The target is a VOC domain-containing protein from Actinomycetes.

Target sequence: MDIKLSQCFIAVDDHEAALGFYRDALGLEVRNDVGFEGMRWVTLGSPTQPEVEVVLEPPVADPGATDADRQAAAELLAKGLLRAVNFRTADCDATFEQIRASGADVLQEPMDQPYGVRDCAFRDPAGNMVRFAQPRK

Starting antibody Fv, numbered sequentially along each chain: VH: EVQLVQSGAEVKKPGSSVKVSCKASGYTFTDHYISWVRQAPGQGLEWMGIISPRYGMTNYAQKFQGRVTITADESTSTAYMELSSLRSEDTAVYYCARDRLKGSDDKEYWGQGTLVTVSS VL: NFMLTQPHSVSESPGKTVTISCTRSSGSSGRLYVQWYQQRPGSAPTTVIYENNKRPSGVPDRFSGSIDSSSNSASLTISGLKTEDEADYYCQSFDYFELSRVFGGGTKLTVL

In silico complex, binder last:
């Protein structure tokens, strides 16, 4: 079996606000932008990693979802209880300062972790945790 | 009020290309997607493709991949659909349509249609 | 892409109820997400149902939509038929794999 990860999906409630973080602050490229029934999917990727993509998706795309389901999903998203995404960086401290300068919401300043990385974390505009890890020896 | 105004009817020869324009007004052009749909005489609706005007990103129906090019010019709020290597079966009315926004009373709007006749 | 199959024509008397079906071809995956269009001769289509069962403003409540997941199909129901309802009706769905839209073949409604 030869399978490869190609895409992961992150729920966002405001795609333009999310692009301010993922495209403008993080430097990811927009590779696709598709709409249907007022919903939007924006595909992003690193310029140096063409084989893997992150898709900014609507929080609830299922037409069978109730208003209560949509409200519950919105609450969990805003609390940061849905998803986390990890990125690798060659320089955690420089990455942190660049992203902080954009006004992003800081969850964790750079620190060395007992499991062999130096990392930091931010909350994206929708509430998701986004972590940046520099491998250490 | 939201309007999509398309260019006028065209008569083309087989093997040539056609470029239909769709000028949008009454809303922020980059906030909505534009689809292109055609309808041959006496036939049903056929989806051709869609564009994100903000980024110029397109997705085409497989049938038209390689022959259709959809573009948008933000400065004039105008979308374009170009179909190349025309054949007689490409004779149709071509429509542009702006999608609606989720969670609002906003609705889908259609242009008036552009008849393209391909005569052998 | 999948296909959406509709009856070619349906007819019914004023005041009665008609149902137009839209069946997605087998082998397709994902939830069925459908909108319905009405087209009168010489005019562009207009949306009468979106998100399976919702009506845009200005569409009478005698238009309704439904999904039957077990038969992989959607239905447009028009009650209290009026002569102005005579039109062609199209369903449309989204192919999440191809990132494309698909129309059904269309149904001519005649009100006799």
């Amino acid at each position: 079996m030869d399978i490869k990860l190609s895409q992961c999906f992150i729920a966002v409630d405001d795609h333009e606000a999310a692009l301010g973080f993922y495209r403008d602050a993080l430097g990811l490229e927009v590779r696709n932008d598709v709409g249907f029934e007022g919903m939007r999917w924006v595909t992003l990727g690193s310029p140096t990693q063409p084989e893997v993509e992150v898709v900014l998706e609507p929080p609830v795309a299922d037409p069978g979802a109730t208003d209560a389901d949509r409200q519950a999903a919105a609450e969990l998203l805003a609390k940061g209880l849905l998803r986390a995404v990890n990125f690798r960086t060659a320089d955690c401290d420089a990455t942190f300062e660049q992203i902080r300068a954009s006004g992003a919401d800081v969850l964790q300043e750079p620190m060395d972790q007992p499991y062999g990385v130096r990392d930091c974390a931010f909350r994206d505009p929708a509430g998701n945790m986004v972590r940046f890890a520099q491998p250490r020896k | 009020e939201v309007q999509l105004v398309q260019s006028g009817a065209e008569v083309k020869k087989p093997g040539s290309s056609v470029k239909v324009s769709c000028k949008a007004s009454g809303y922020t052009f980059t906030d909505h997607y534009i689809s292109w749909v055609r309808q041959a005489p006496g036939q049903g609706l056929e989806w051709m493709g869609i564009i994100s005007p903000r980024y110029g990103m397109t997705n085409y129906a497989q049938k038209f991949q390689g022959r259709v090019t959809i573009t948008a010019d933000e400065s004039t709020s105008t979308a374009y659909m170009e179909l190349s290597s025309l054949r007689s079966e490409d004779t149709a009315v071509y429509y542009c349509a702006r999608d609606r926004l989720k969670g609002s009373d906003d609705k889908e709007y259609w242009g008036q249609g552009t008849l393209v006749t391909v005569s052998s | 892409n999948f296909m959406l199959t509709q009856p070619h024509s349906v007819s019914e008397s004023p005041g009665k109820t008609v149902t137009i079906s839209c069946t997605r071809s087998s082998g397709s995956s994902g939830r069925l997400y459908v909108q319905w269009y009405q087209q009168r001769p010489g005019s562009a289509p207009t949306t009468v149902i979106y998100e399976n069962n919702k009506r845009p403003s200005g569409v009478p409540d005698r238009f309704s939509g439904s999904i039957d997941s077990s038969s992989n199909s959607a239905s447009l129901t028009i009650s209290g038929l009026k002569t102005e309802d005579e039109a062609d009706y199209y369903c449309q769905s989204f192919d999440y794999f191809e990132l494309s839209r698909v129309f059904g073949g269309g149904t001519k409604l005649t009100v006799l």

All structures here, and all verdicts on whether a change strengthens, weakens or preserves binding, are computed rather than measured.

## Trial 1: H:S52F

Predicted affinity falls with H:S52F (H: and L: mark the antibody's heavy and light chains; unprefixed residues are the target's). In CDR-H2, the small H:S52 rests against D33, on a target strand, and hydrogen-bonds to it. Phenylalanine cannot make that bond and may crowd the site, although the variant has no reliable model to confirm this. The starting design remains the parent, the best design so far and the base for the next trial.

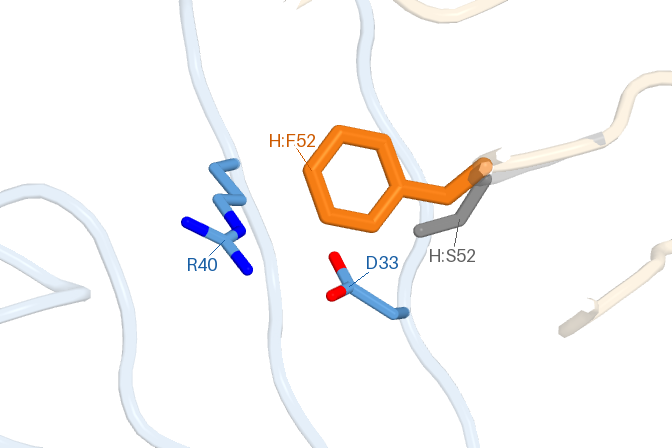
H:S52F beside target D33 and R40, with the old side chain in gray, the new one in orange and target residues in blue. Each close-up shows one of several predicted models, with close polar atoms joined by dashes; some don't hold up in repeat predictions, and the text doesn't count them.

## Trial 2: H:Y33I

The H:Y33I variant is expected to be a weaker binder and is dropped. This CDR-H1 tyrosine hydrogen-bonds to D33 and R40 while lying against V34 and G35. The new binding geometry is uncertain, but isoleucine probably lacks both the reach and the polar tip for this role.

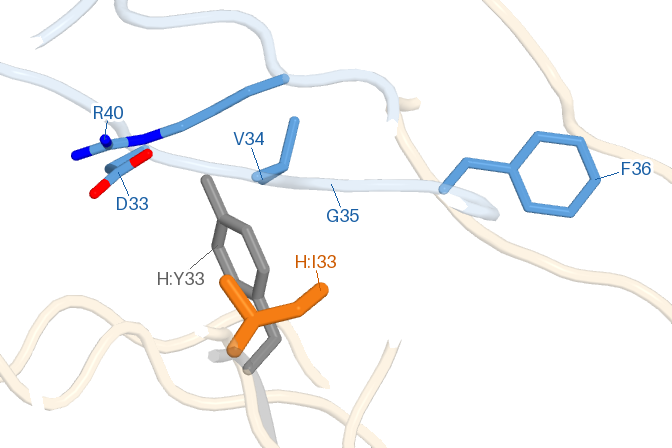
H:Y33I with target D33 through F36 and R40.

## Trial 3: H:Y33A

With H:Y33A, predicted affinity falls sharply, so the parent stands. Alanine removes the ring and hydroxyl that engage D33 and R40, and again the complex cannot be modelled with confidence. The larger loss than with isoleucine suggests that bulk counts here, as well as hydrogen bonding.

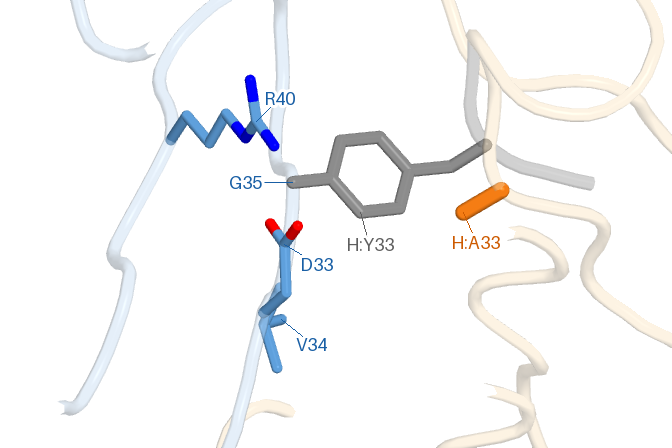
H:Y33A with target D33, V34, G35 and R40.

## Trial 4: H:R54N + L:F94L

H:R54N + L:F94L lowers predicted affinity, and neither change is kept. In the parent, H:R54 forms a salt bridge with E16 on a target helix, despite lying near the positive R40, and L:F94 touches F36. Asparagine gives up the charge and leucine the aromatic ring. Either could be responsible, since the changes come together and yield no dependable structure.

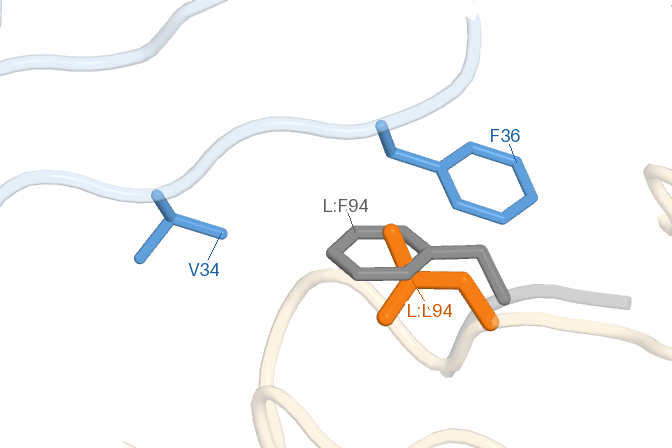
L:F94L with target V34 and F36.

## Trial 5: H:M57I

H:M57I raises predicted affinity, and this variant becomes the parent. Methionine stretches along the target strand from V30 to D33, whereas isoleucine touches only V30 and N32. The smaller footprint does not explain the gain, though a stiffer, branched side chain may lose less freedom on binding.

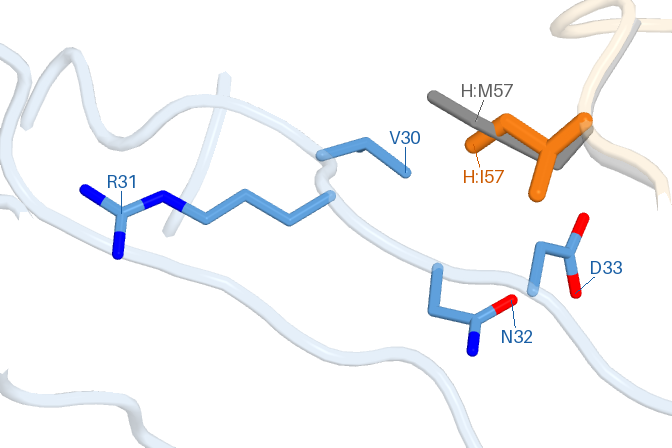
H:M57I with target V30 through D33.

## Trial 6: L:S93W

L:S93W leaves predicted affinity about level and is not carried forward. The CDR-L3 serine only grazes F36, and tryptophan finds no consistent partner on the target. Nearby, L:Y33 and L:Y96 gain contact with A61 while L:Y33 leaves E37, a rearrangement with no apparent net benefit.

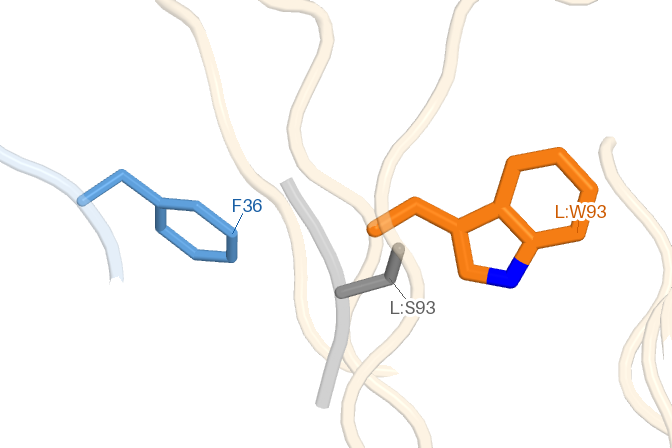
L:S93W with target F36.

## Trial 7: L:L99Y

The L:L99Y variant is expected to be a stronger binder and takes over as the parent. Leucine at this CDR-L3 position meets V34. Tyrosine keeps that contact and also reaches W41, so its longer, aromatic side chain plausibly covers more of this hydrophobic patch.

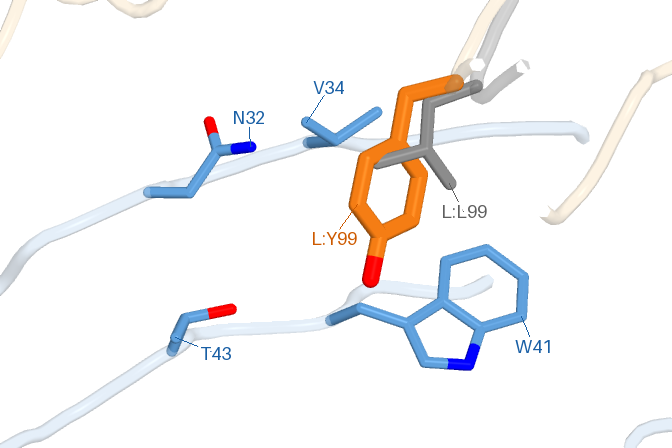
L:L99Y with target N32, V34, W41 and T43.

## Trial 8: H:D99E + L:R31V

Predicted affinity rises with H:D99E + L:R31V, and both changes enter the parent. In CDR-H3, H:D99 has no lasting target contact, while the longer glutamate just reaches G35. In CDR-L1, valine trades the arginine's salt bridge with D62 for nonpolar contact with P63.

Elsewhere, H:Y33 shifts its hydrogen bonding from R40 to the backbone of V34 and G35, and H:N59 loses its bond to N32. Exposed salt bridges often contribute little because water competes for the charges, which may make the trade worthwhile. Neither change is tested alone, however, so neither can take the credit.

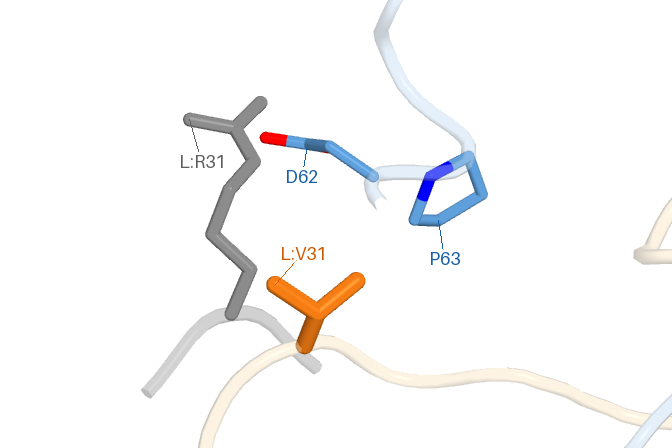
L:R31V with target D62 and P63.

## Trial 9: L:Y33F

After L:Y33F, predicted affinity is essentially unchanged, and the parent keeps its tyrosine. Either ring sits against F36, E37, M39 and P63, but phenylalanine loses the hydrogen bond to the A61 backbone. The ring therefore seems to matter more than the hydroxyl at this CDR-L1 position.

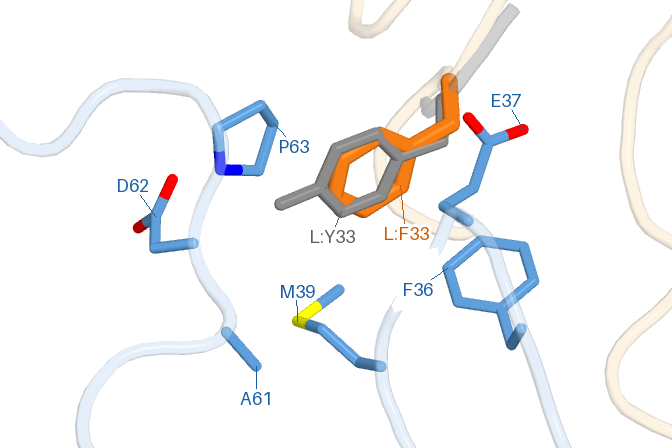
L:Y33F with target F36, E37, M39, A61 and P63.

## Trial 10: H:L101I

H:L101I is expected to give a weaker binder and is set aside. Leucine and isoleucine both merely brush G38 from CDR-H3, and elsewhere H:R54 and H:Y55 actually gain contact with E16 and L19, respectively. The contacts do not account for the loss. Branching next to the backbone might disturb the loop's shape.

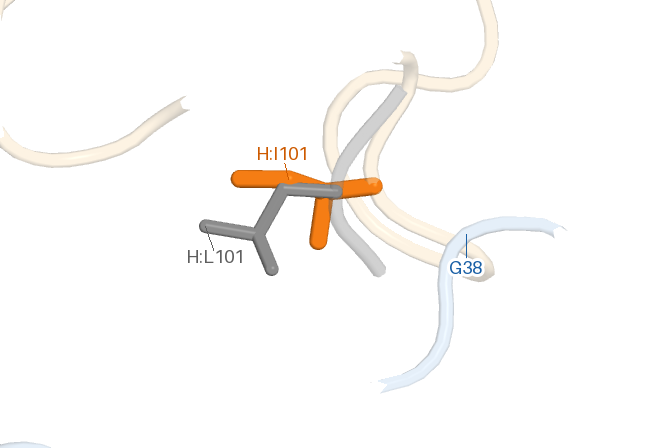
H:L101I with target G38.

## Trial 11: H:K102Y + L:Y99S

Combining H:K102Y + L:Y99S makes predicted affinity fall steeply, and the parent is retained. Tyrosine preserves the bond between H:K102 and G38, which runs backbone to backbone, but loses the lysine's contact with M39. Serine exchanges the packing of L:Y99 against V34 for a hydrogen bond to N32. Uncovering the hydrophobic patch would be a cause consistent with trial 7, though the heavy-chain change may contribute too.

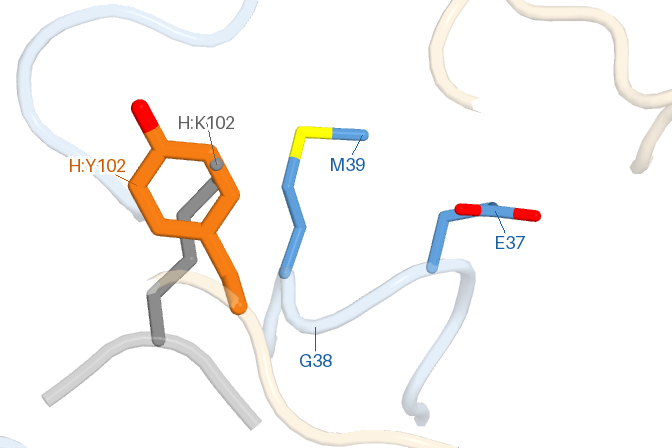
H:K102Y with target E37, G38 and M39.

## Trial 12: H:L101G + L:V31R

The H:L101G + L:V31R variant is expected to be a much weaker binder and is discarded. Glycine, like leucine, only skims G38, but it may loosen CDR-H3. Arginine recovers the D62 salt bridge at the expense of the P63 contact, and H:Y33 returns from the V34 and G35 backbone to R40. The two changes cannot be separated, but regaining a salt bridge is not enough to rescue the pair.

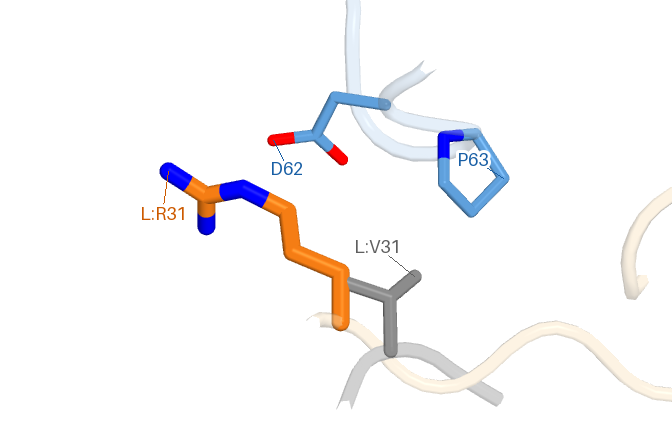
L:V31R with target D62 and P63.

## Trial 13: L:F94Y

Predicted affinity falls with L:F94Y, so phenylalanine stays. Tyrosine keeps the contact with F36 and adds one with E37, which does not explain the decline. One possibility is that its hydroxyl becomes partly buried without a hydrogen bond to repay the loss of water.

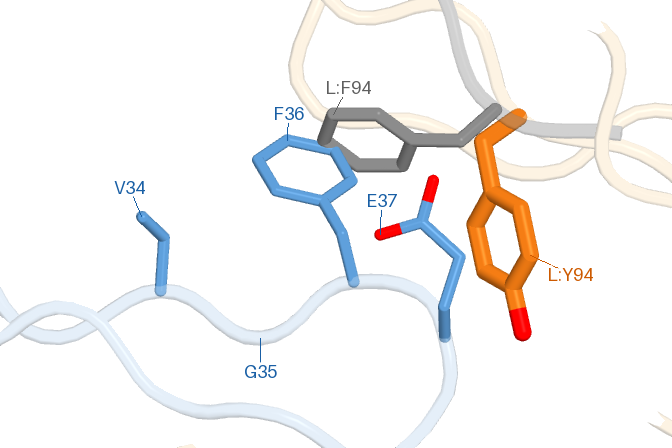
L:F94Y with target V34 through E37.

## Trial 14: L:R101K

With L:R101K, predicted affinity rises, and the change is kept. The CDR-L3 arginine hydrogen-bonds to the G35 backbone, whereas lysine lies against F36. The antibody also shifts on the target, bringing H:W47 and H:I50 onto F36, while H:Y33 swaps its bonds to the V34 and G35 backbone for one to R40. The slimmer lysine may let both chains close around the target's aromatic ring.

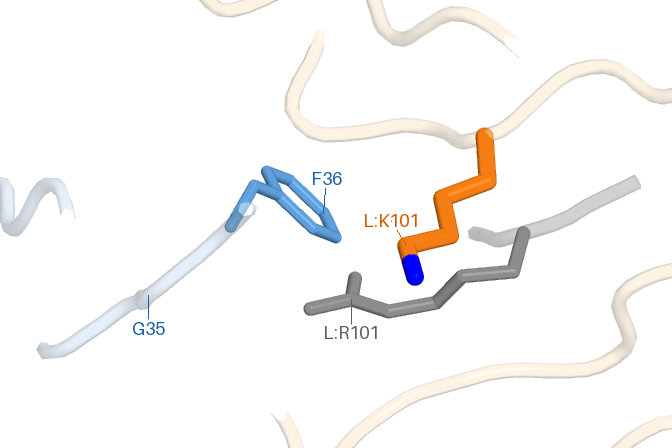
L:R101K with target G35 and F36.

The best design overall carries H:M57I + H:D99E + L:R31V + L:L99Y + L:R101K. It is expected to be a far stronger binder than the start, and its interface is modelled with confidence.

Its sequence: VH: EVQLVQSGAEVKKPGSSVKVSCKASGYTFTDHYISWVRQAPGQGLEWMGIISPRYGITNYAQKFQGRVTITADESTSTAYMELSSLRSEDTAVYYCARERLKGSDDKEYWGQGTLVTVSS VL: NFMLTQPHSVSESPGKTVTISCTRSSGSSGVLYVQWYQQRPGSAPTTVIYENNKRPSGVPDRFSGSIDSSSNSASLTISGLKTEDEADYYCQSFDYFEYSKVFGGGTKLTVL

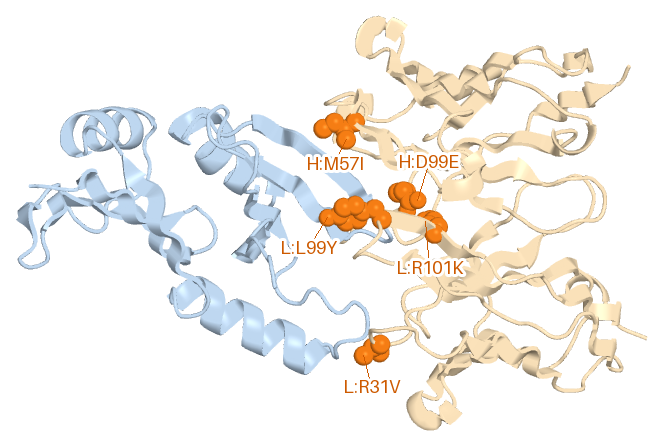
The whole final complex, with the target in pale blue, the binder in pale orange and side chains that differ from the start as orange spheres.

The predictions favor a binder that follows the target from V30 to W41 and surrounds F36. On the polar side, they favor tyrosine at H:33 and a small hydrogen-bonding residue at H:52, both directed at D33. In the final model, H:R54 pairs with E16, H:Y55 bonds to R23, and H:E99 and H:R100 engage E37, though none of these is tested alone.

For packing, the predictions prefer isoleucine at H:57, tyrosine at L:99 over V34 and W41, and phenylalanine at L:94 with lysine at L:101 against F36. Either tyrosine or phenylalanine serves at L:33, while valine at L:31 and glutamate at H:99 are supported only as a pair.

They argue against shrinking H:Y33, putting a bulky ring at H:52, adding a hydroxyl to L:F94, or replacing H:L101 simply because it makes little contact. Changes at H:R54 and H:K102, and serine at L:99, also call for caution, although their predicted losses come only from combined changes.